The target is PduH, a propanediol utilization protein from Eubacteriales.

Target sequence: MNASQIAMTKPTVHVLCSPDVPEKAFWQLLYGMEEEGIPCETWTKMEGDALSMAWEGAQASRLGVGVGMDGQDAVLHVSKFDFGQPLFRIPVRSAGQVRILGANAARLVKKLPLKPLEGR

Starting binder, a 73-residue minibinder of three helices: SLEEQLRNFRTAVTSPLRRELKRKDADDEEKKSLEKLLERFEETFEEIATADADDQEELWQATMAQFIAYLLQ

Predicted complex (target, then binder):
Amino acid sequence: MNASQIAMTKPTVHVLCSPDVPEKAFWQLLYGMEEEGIPCETWTKMEGDALSMAWEGAQASRLGVGVGMDGQDAVLHVSKFDFGQPLFRIPVRSAGQVRILGANAARLVKKLPLKPLEGR
Amino acid sequence: SLEEQLRNFRTAVTSPLRRELKRKDADDEEKKSLEKLLERFEETFEEIATADADDQEELWQATMAQFIAYLLQ
């Protein structure tokens, strides 16, 4: 991409979700990112688990940060990490932790200290 | 556990750096820069690992975003 095209595209955090992600978890993740003011793009993927989707999202994101969620886990990944070594992996049903995961995805983009994963 | 989280994060940030150091087409200056970065990361991890339990989580939280930012540059 040339410099003009780069300036015209707005990079986002990529969030990939399986269809069985609890609705509450999805909204908690987005709320965490909204609190930090970072836009994300979300997709539903019919195949894959939270780890593979987080890695795929991190690879595709120009910010290098991706989130994957399935019916069991929420995963935050970084494009420079190895596939099997995500930054965080938490239970998707832990709504407070999922909200913090979303905030931390945004904080990675902003280069701010991350919040502890002791959600409610 | 915090110990497990620290170990996993250490592996996540150092493994790609160690792989880059083994790359055949890296020149001497690039290798020196990567070695210094890796050494800096490892020293910080040892400091965190030897800190009192109360301090470890605070040091860990302050360190994560900064190390990841270095990797993504």

The site combines the target's hydrophobic Val78, Phe81, Leu87, Phe88, Leu108 and Leu114 with charged loop residues such as Lys80, Asp82 and Lys111. The binder meets it with helices 1 and 3; any residue numbered above 73 is the target's. All structures and changes in binding described here are computational predictions, not observations. Each variant is compared with the reference, the best design so far.

## Variant 1

Binder serine 33 goes to arginine and alanine 65 to proline. Ser33, in helix 2, has no steady target contact; Ala65, in helix 3, rests against Lys111.

The modelled interface improves, making this the reference. Pro65 touches Leu108, Lys111, Leu112 and Leu114, and binder Gln66 gains a hydrogen bond to the Lys111 backbone. Since Arg33 stays clear of the target, the compact ring filling a hydrophobic recess is the likelier cause.

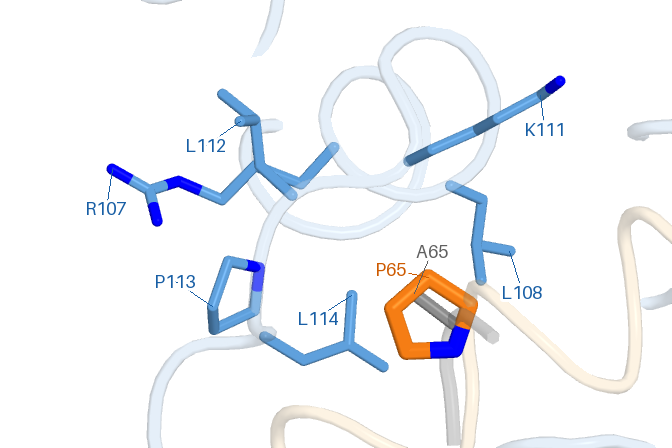
Alanine 65 to proline, old side chain gray and new orange, with target Leu108, Lys111, Leu112 and Leu114 in blue. Throughout, dashed lines are the polar contacts of just the one model drawn; only those that persist from model to model count as bonds in the text.

## Variant 2

The replacements are aspartate 27 to serine, in a loop without steady target contact, and glutamine 61 to asparagine. Binder Gln61 packs against Leu114 and shares a main-chain hydrogen bond with it.

The modelled interface is essentially unchanged, and the reference stays. Asn61 keeps both contacts, as suits a bond that needs no side chain.

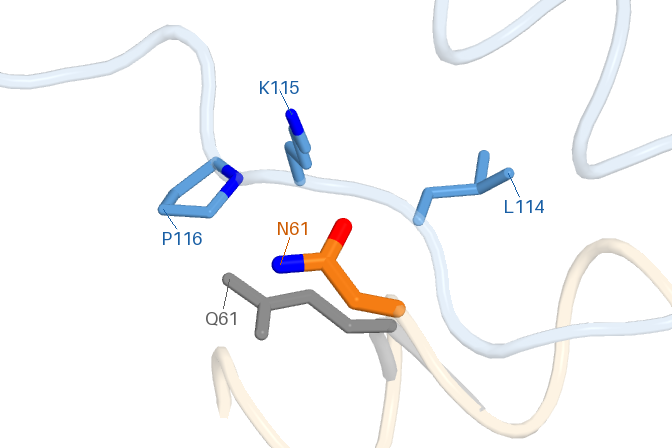
Glutamine 61 to asparagine, beside target Leu114 and Pro116.

## Variant 3

Alanine 12 becomes glutamate, arginine 19 histidine, and glutamate 57 and leucine 72 both alanine. Binder Ala12 touches Phe81, Arg19 forms a salt bridge with Asp82, Glu57 grazes Pro116, and Leu72 covers Val78 and Lys80.

The modelled interface deteriorates sharply, leaving no reliable placement. Charge beside an aromatic ring, a lost ion pair and reduced packing could all contribute.

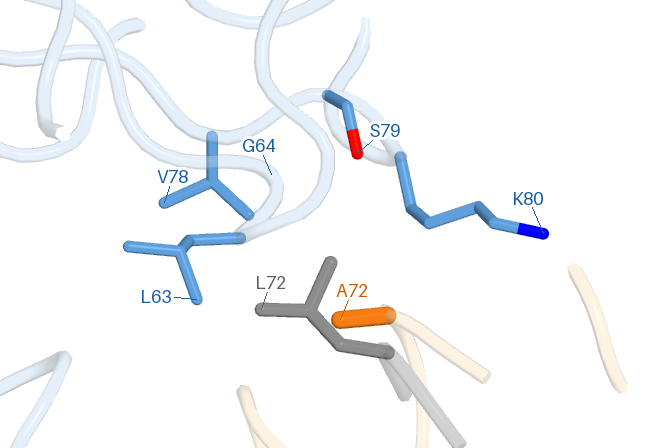
Leucine 72 to alanine, near target Val78 and Lys80.

## Variant 4

Helix 3 takes isoleucine 68 to asparagine and leucine 72 to proline. Ile68 sits among the target's Val78, Phe81, Leu87 and Leu108, with binder Leu72 alongside on Val78 and Lys80.

A severe deterioration of the modelled interface follows, with the binder's position uncertain. An amide probably suits this greasy cluster poorly, and proline may distort the helix end.

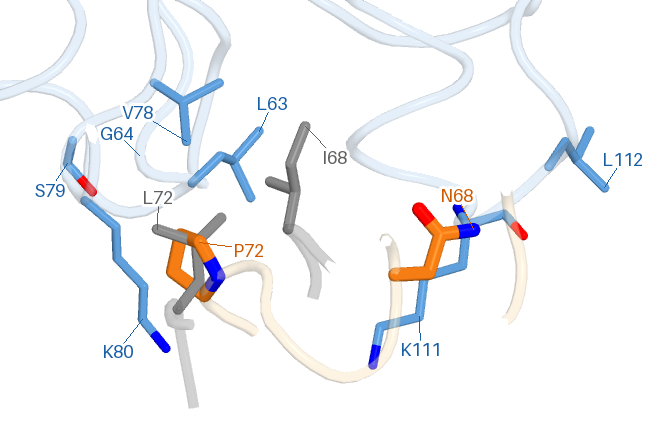
Isoleucine 68 to asparagine and leucine 72 to proline, near target Val78, Lys80 and Lys111.

## Variant 5

Serine 15 changes to asparagine and proline 65 to glutamate. Binder Ser15 hydrogen-bonds to Asp82, while Pro65 occupies the recess around Leu108 and Leu114.

The modelled interface deteriorates greatly, and no convincing complex emerges. Burying a carboxylate among leucines is the stronger suspect.

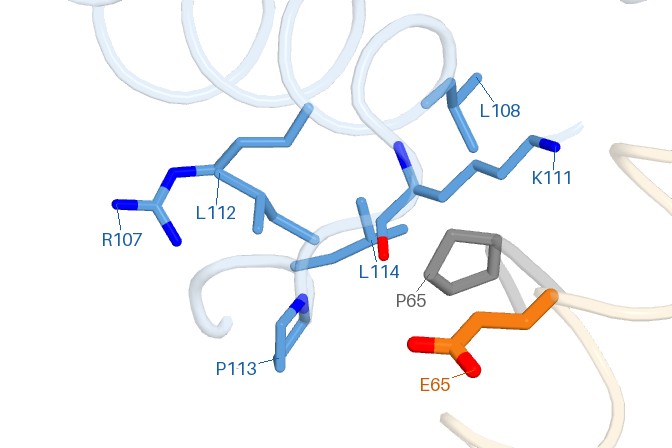
Proline 65 to glutamate, overlaid on the reference pose, by target Leu108, Lys111 and Leu114.

## Variant 6

This variant combines alanine 12 to proline, glutamine 61 to asparagine, alanine 69 to glycine and leucine 72 to isoleucine. The old residues touch, respectively, Phe81, Leu114, Lys111, and Val78 with Lys80.

The modelled interface deteriorates and the binder shifts. Ile72 moves onto the target's Gly64, and binder Asn61 and Trp60 reach Arg120, but positions 12 and 13 leave Phe81 and both links to Asp82 vanish. Proline may be disturbing helix 1.

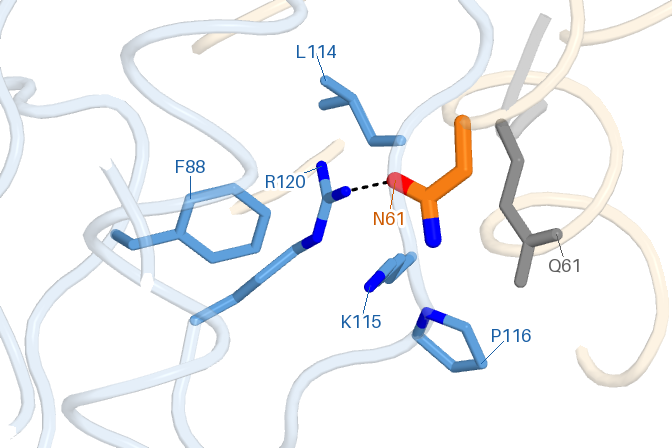
Glutamine 61 to asparagine, with target Leu114 and Arg120.

## Variant 7

Proline 65 becomes valine, isoleucine 68 leucine and alanine 69 tyrosine. The first two share the target's Leu108 within the hydrophobic patch; Ala69 leans on Lys111.

Here the modelled interface deteriorates heavily. Val65 misses Leu108 and Leu114, Leu68 misses Val78, and Tyr69 still touches only Lys111. The binder's hydrogen bonds to the Leu114 and Lys111 backbones disappear, suggesting that shape matters as well as hydrophobicity.

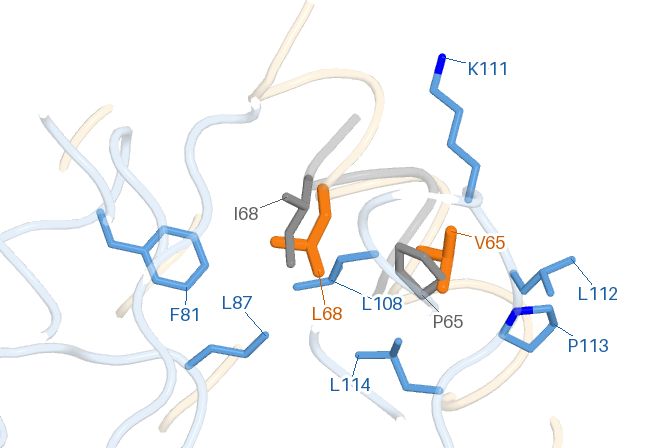
Proline 65 to valine and isoleucine 68 to leucine, with target Phe81, Leu87, Leu108 and Leu114.

## Variant 8

Alanine 62 goes to leucine and leucine 71 to asparagine. Binder Ala62 lies against Pro113, and Leu71 against Lys80 and Phe81.

The modelled interface deteriorates badly, without a dependable binding mode. Leucine may crowd Pro113, while asparagine would give Phe81 poorer nonpolar cover.

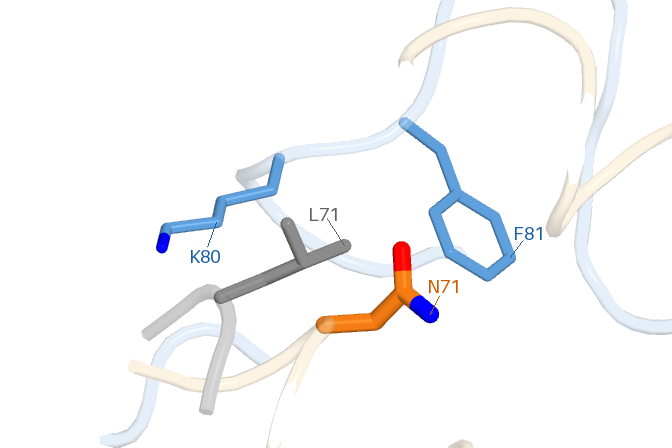
Leucine 71 to asparagine, beside target Lys80 and Phe81.

## Variant 9

The replacements are asparagine 8 to arginine, valine 13 to threonine, serine 15 to aspartate and glutamine 61 to asparagine. The old residues respectively brush Gln85, touch Phe81, hydrogen-bond to Asp82 and pair with Leu114.

The modelled interface improves, and all four enter the reference. Binder Arg8 reaches Arg120, while Thr13 and Asn61 preserve their predecessors' contacts. Arginine's reach may help, but Asp15 puts like charge near Asp82, so the contacts explain the gain only partly.

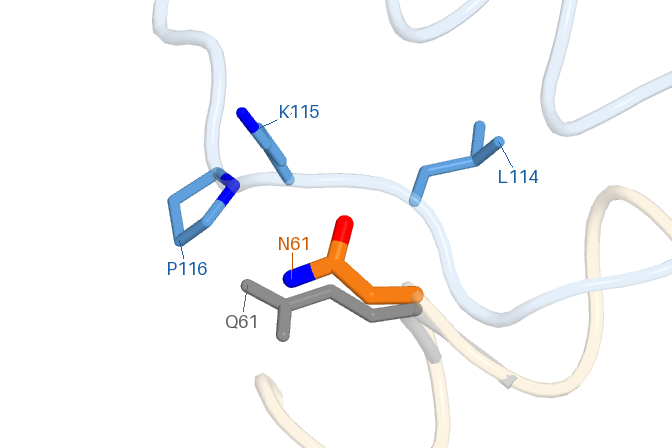
Glutamine 61 to asparagine, next to target Leu114 and Lys115.

## Variant 10

Arginine 8 changes to lysine, proline 65 to phenylalanine and leucine 72 to threonine. Binder Arg8 contacts Arg120, Pro65 fills its recess, and Leu72 touches Val78.

The modelled interface deteriorates so far that the placement is doubtful. Phenylalanine is probably too large for the recess, and threonine offers Val78 less hydrocarbon.

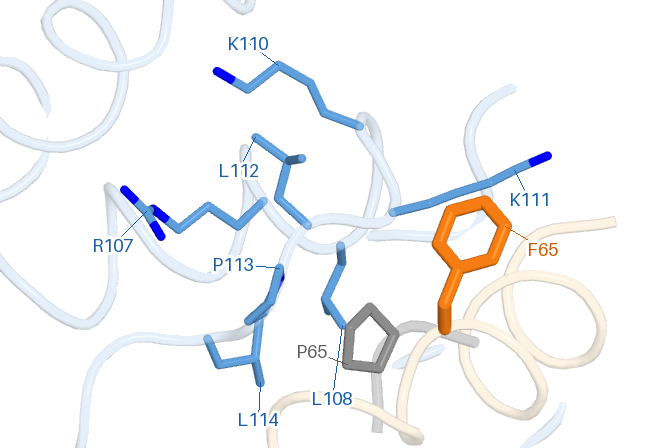
Proline 65 to phenylalanine, overlaid on the reference pose, by target Leu108, Leu112 and Leu114.

## Variant 11

Threonine 11 becomes lysine, phenylalanine 67 threonine and alanine 69 glycine. Of these binder residues, only Ala69 steadily touches the target, at Lys111.

An improvement in the modelled interface makes this the new reference. Lys11 lies against Gln85, Thr67 makes no lasting contact, and Gly69 only skims Lys111. Lysine's long chain may extend the edge of the interface, though its contribution is not isolated.

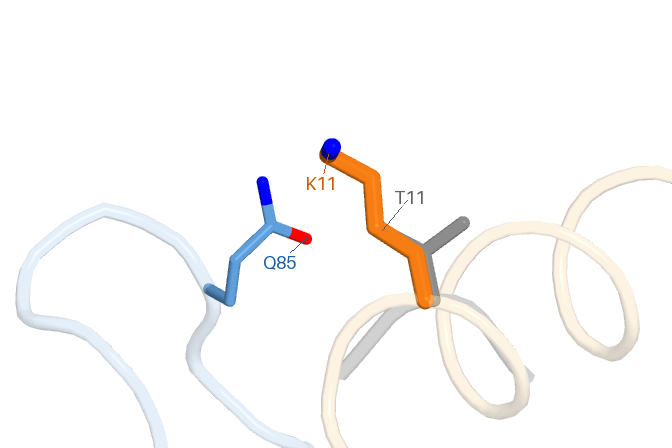
Threonine 11 to lysine, beside target Gln85.

## Variant 12

Glutamine 5 goes to methionine and leucine 71 to phenylalanine. Binder Gln5 rests on Arg120, and Leu71 on Lys80 and Phe81.

The modelled interface deteriorates markedly. Met5 keeps its contact, but Phe71 retains only Lys80. Binder Phe9, Lys11 and Ala62 lose Phe81, Gln85 and Pro113 respectively, and gains such as a salt bridge from binder Glu20 to Lys80 do not compensate. The rigid ring probably fits less well around Phe81.

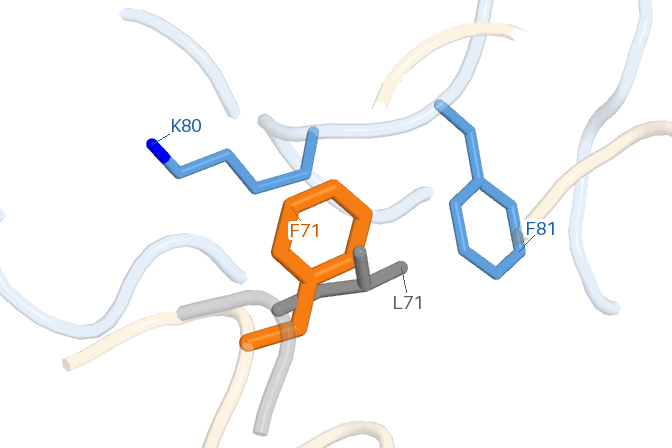
Leucine 71 to phenylalanine, with target Lys80 and Phe81.

## Variant 13

Proline 65 changes to leucine, leucine 71 to methionine and leucine 72 to tryptophan. Pro65 occupies the target's leucine-lined recess, while the two binder leucines cover Val78, Lys80 and Phe81.

The modelled interface deteriorates steeply, with no trustworthy arrangement. All three remain hydrophobic, so bulk or shape is the likely problem.

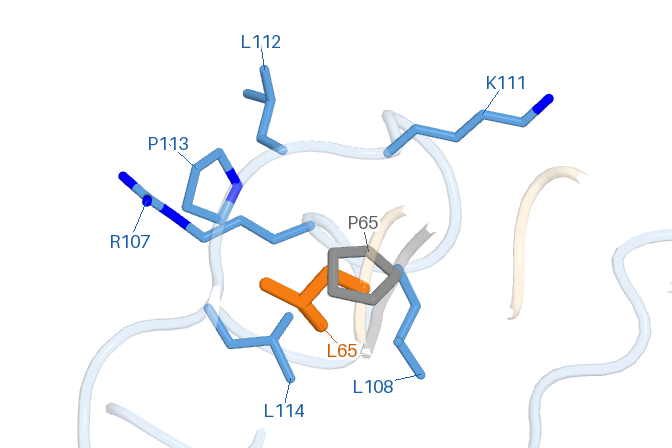
Proline 65 to leucine, overlaid on the reference pose, by target Leu108, Lys111 and Leu114.

## Variant 14

Arginine 8 becomes aspartate, proline 16 glutamate, glutamate 57 tyrosine and glutamine 66 tryptophan. Binder Arg8 and Gln66 hydrogen-bond to the backbones of Arg120 and Lys111, Pro16 brushes Lys80, and Glu57 touches Pro116.

The deterioration of the modelled interface is large, and the docking is uncertain. Losing two side chains that bond to the target's backbone is a plausible cause.

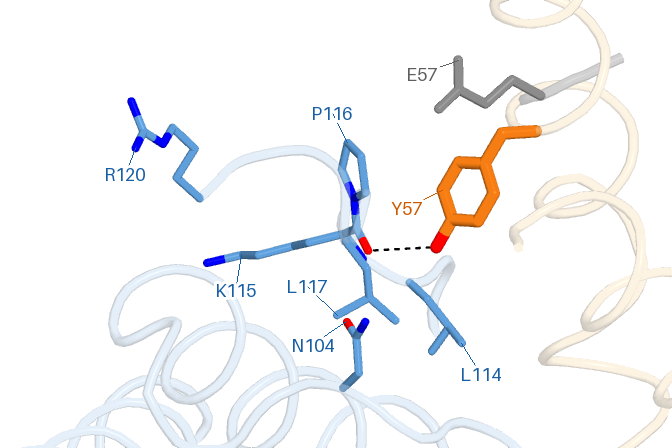
Glutamate 57 to tyrosine, near target Pro116 and Arg120.

## Variant 15

Helix 1 receives leucine 2 to glycine, alanine 12 to lysine and arginine 19 to histidine. Leu2 has no steady target contact, Ala12 touches Phe81, and Arg19 pairs with Asp82.

The modelled interface deteriorates strongly. Binder Lys12 touches Phe81 and Gln85 and hydrogen-bonds to the Pro86 backbone, but Lys11 loses Gln85. His19, shorter and mostly neutral, loses the salt bridge, which may outweigh the additions.

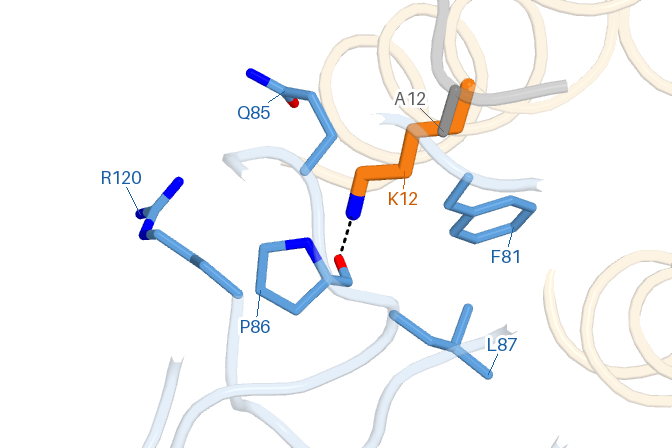
Alanine 12 to lysine, with target Phe81, Gln85 and Pro86.

## Variant 16

Alanine 12 goes to valine, proline 16 to tyrosine, arginine 19 to histidine and leucine 72 to tryptophan. The old residues respectively touch Phe81, graze Lys80, pair with Asp82, and cover Val78 and Lys80.

Again the modelled interface deteriorates severely, with no credible pose. Three larger side chains may crowd this stretch of the target just as its ion pair is removed.

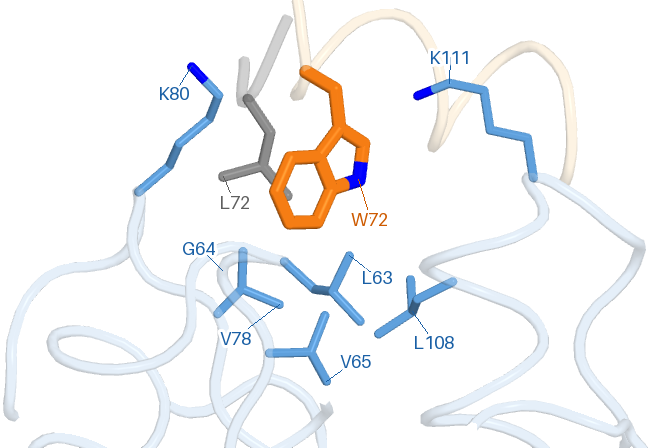
Leucine 72 to tryptophan, near target Val78, Lys80 and Leu108.

## Variant 17

Glutamine 5 becomes histidine, arginine 8 methionine, proline 16 alanine and proline 65 serine. Binder Gln5 and Arg8 engage Arg120, Pro16 skims Lys80, and Pro65 sits in its recess.

The modelled interface deteriorates. Ser65 hydrogen-bonds to the Arg107 and Leu112 backbones but stops packing against Leu108. His5 bonds to the Leu87 backbone and Ala16 touches Phe81, yet Met8 lacks arginine's hydrogen bond, and binder Thr13 and Leu72 leave Phe81 and Val78. The new polar contacts apparently cannot repay the lost packing.

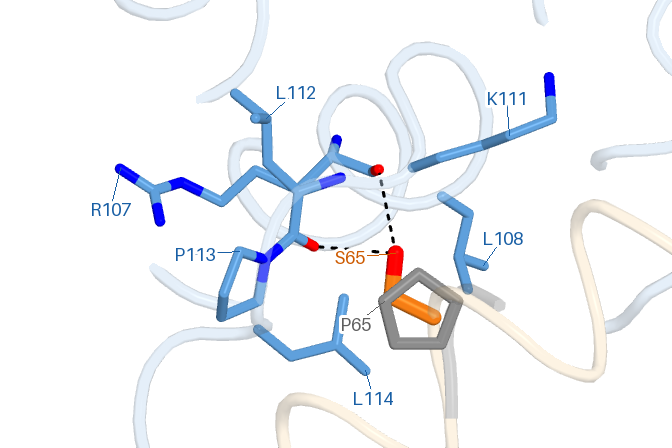
Proline 65 to serine, with target Arg107, Leu108 and Leu112.

## Variant 18

The replacements are arginine 19 to lysine, proline 65 to lysine, isoleucine 68 to glutamate and leucine 72 to methionine. Binder Arg19 pairs with Asp82; the others cover the hydrophobic patch from Val78 to Leu114.

The modelled interface deteriorates drastically, and the binder finds no reliable position. Burying charges at 65 and 68 is probably costly.

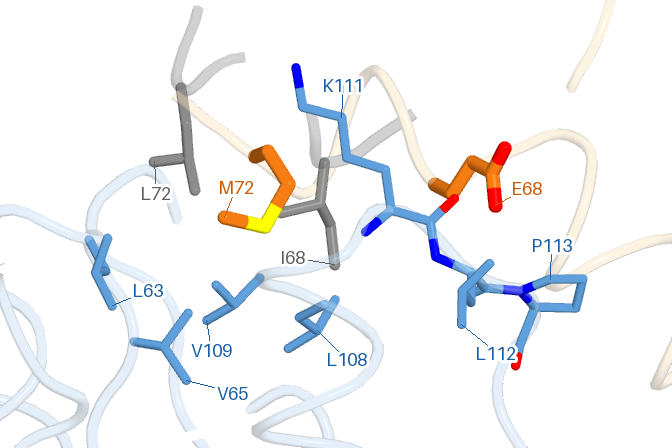
Isoleucine 68 to glutamate and leucine 72 to methionine, near target Leu108 and Lys111.

## What the target wants

The best design is variant 11, which also carries the replacements of variants 1 and 9. Its modelled interface is confidently placed and greatly improved over the start.

Final binder: SLEEQLRRFRKATTDPLRRELKRKDADDEEKKRLEKLLERFEETFEEIATADADDQEELWNATMPQTIGYLLQ

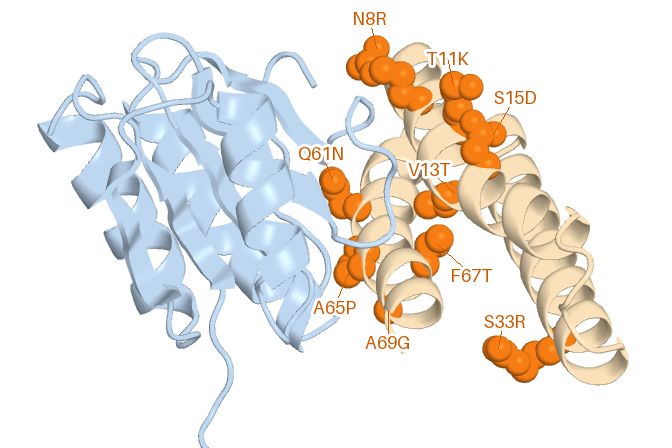
The final complex, target pale blue and binder pale orange, with side chains that differ from the start as orange spheres.

The predictions favor a closely fitted hydrophobic face on binder helix 3: compact proline at 65 against Leu108 and Leu114, isoleucine at 68 in the central cluster, and leucines at 71 and 72 over Phe81 and Val78. Met64, never varied, covers Phe88 and Leu114. Position 61 accepts glutamine or asparagine, pairing with Leu114 through its backbone, while Gln66 bonds to the Lys111 backbone.

On helix 1, they favor Phe9 and a small Ala12 against Phe81, Arg19 opposite Asp82, and long basic residues at 8 and 11 reaching Arg120 and Gln85. They disfavor charge or extra bulk at 65, polar residues at 68 and 71, aromatics at 71 and 72, and loss of the salt bridge from 19. Because the replacements came in groups, each of these preferences remains an inference.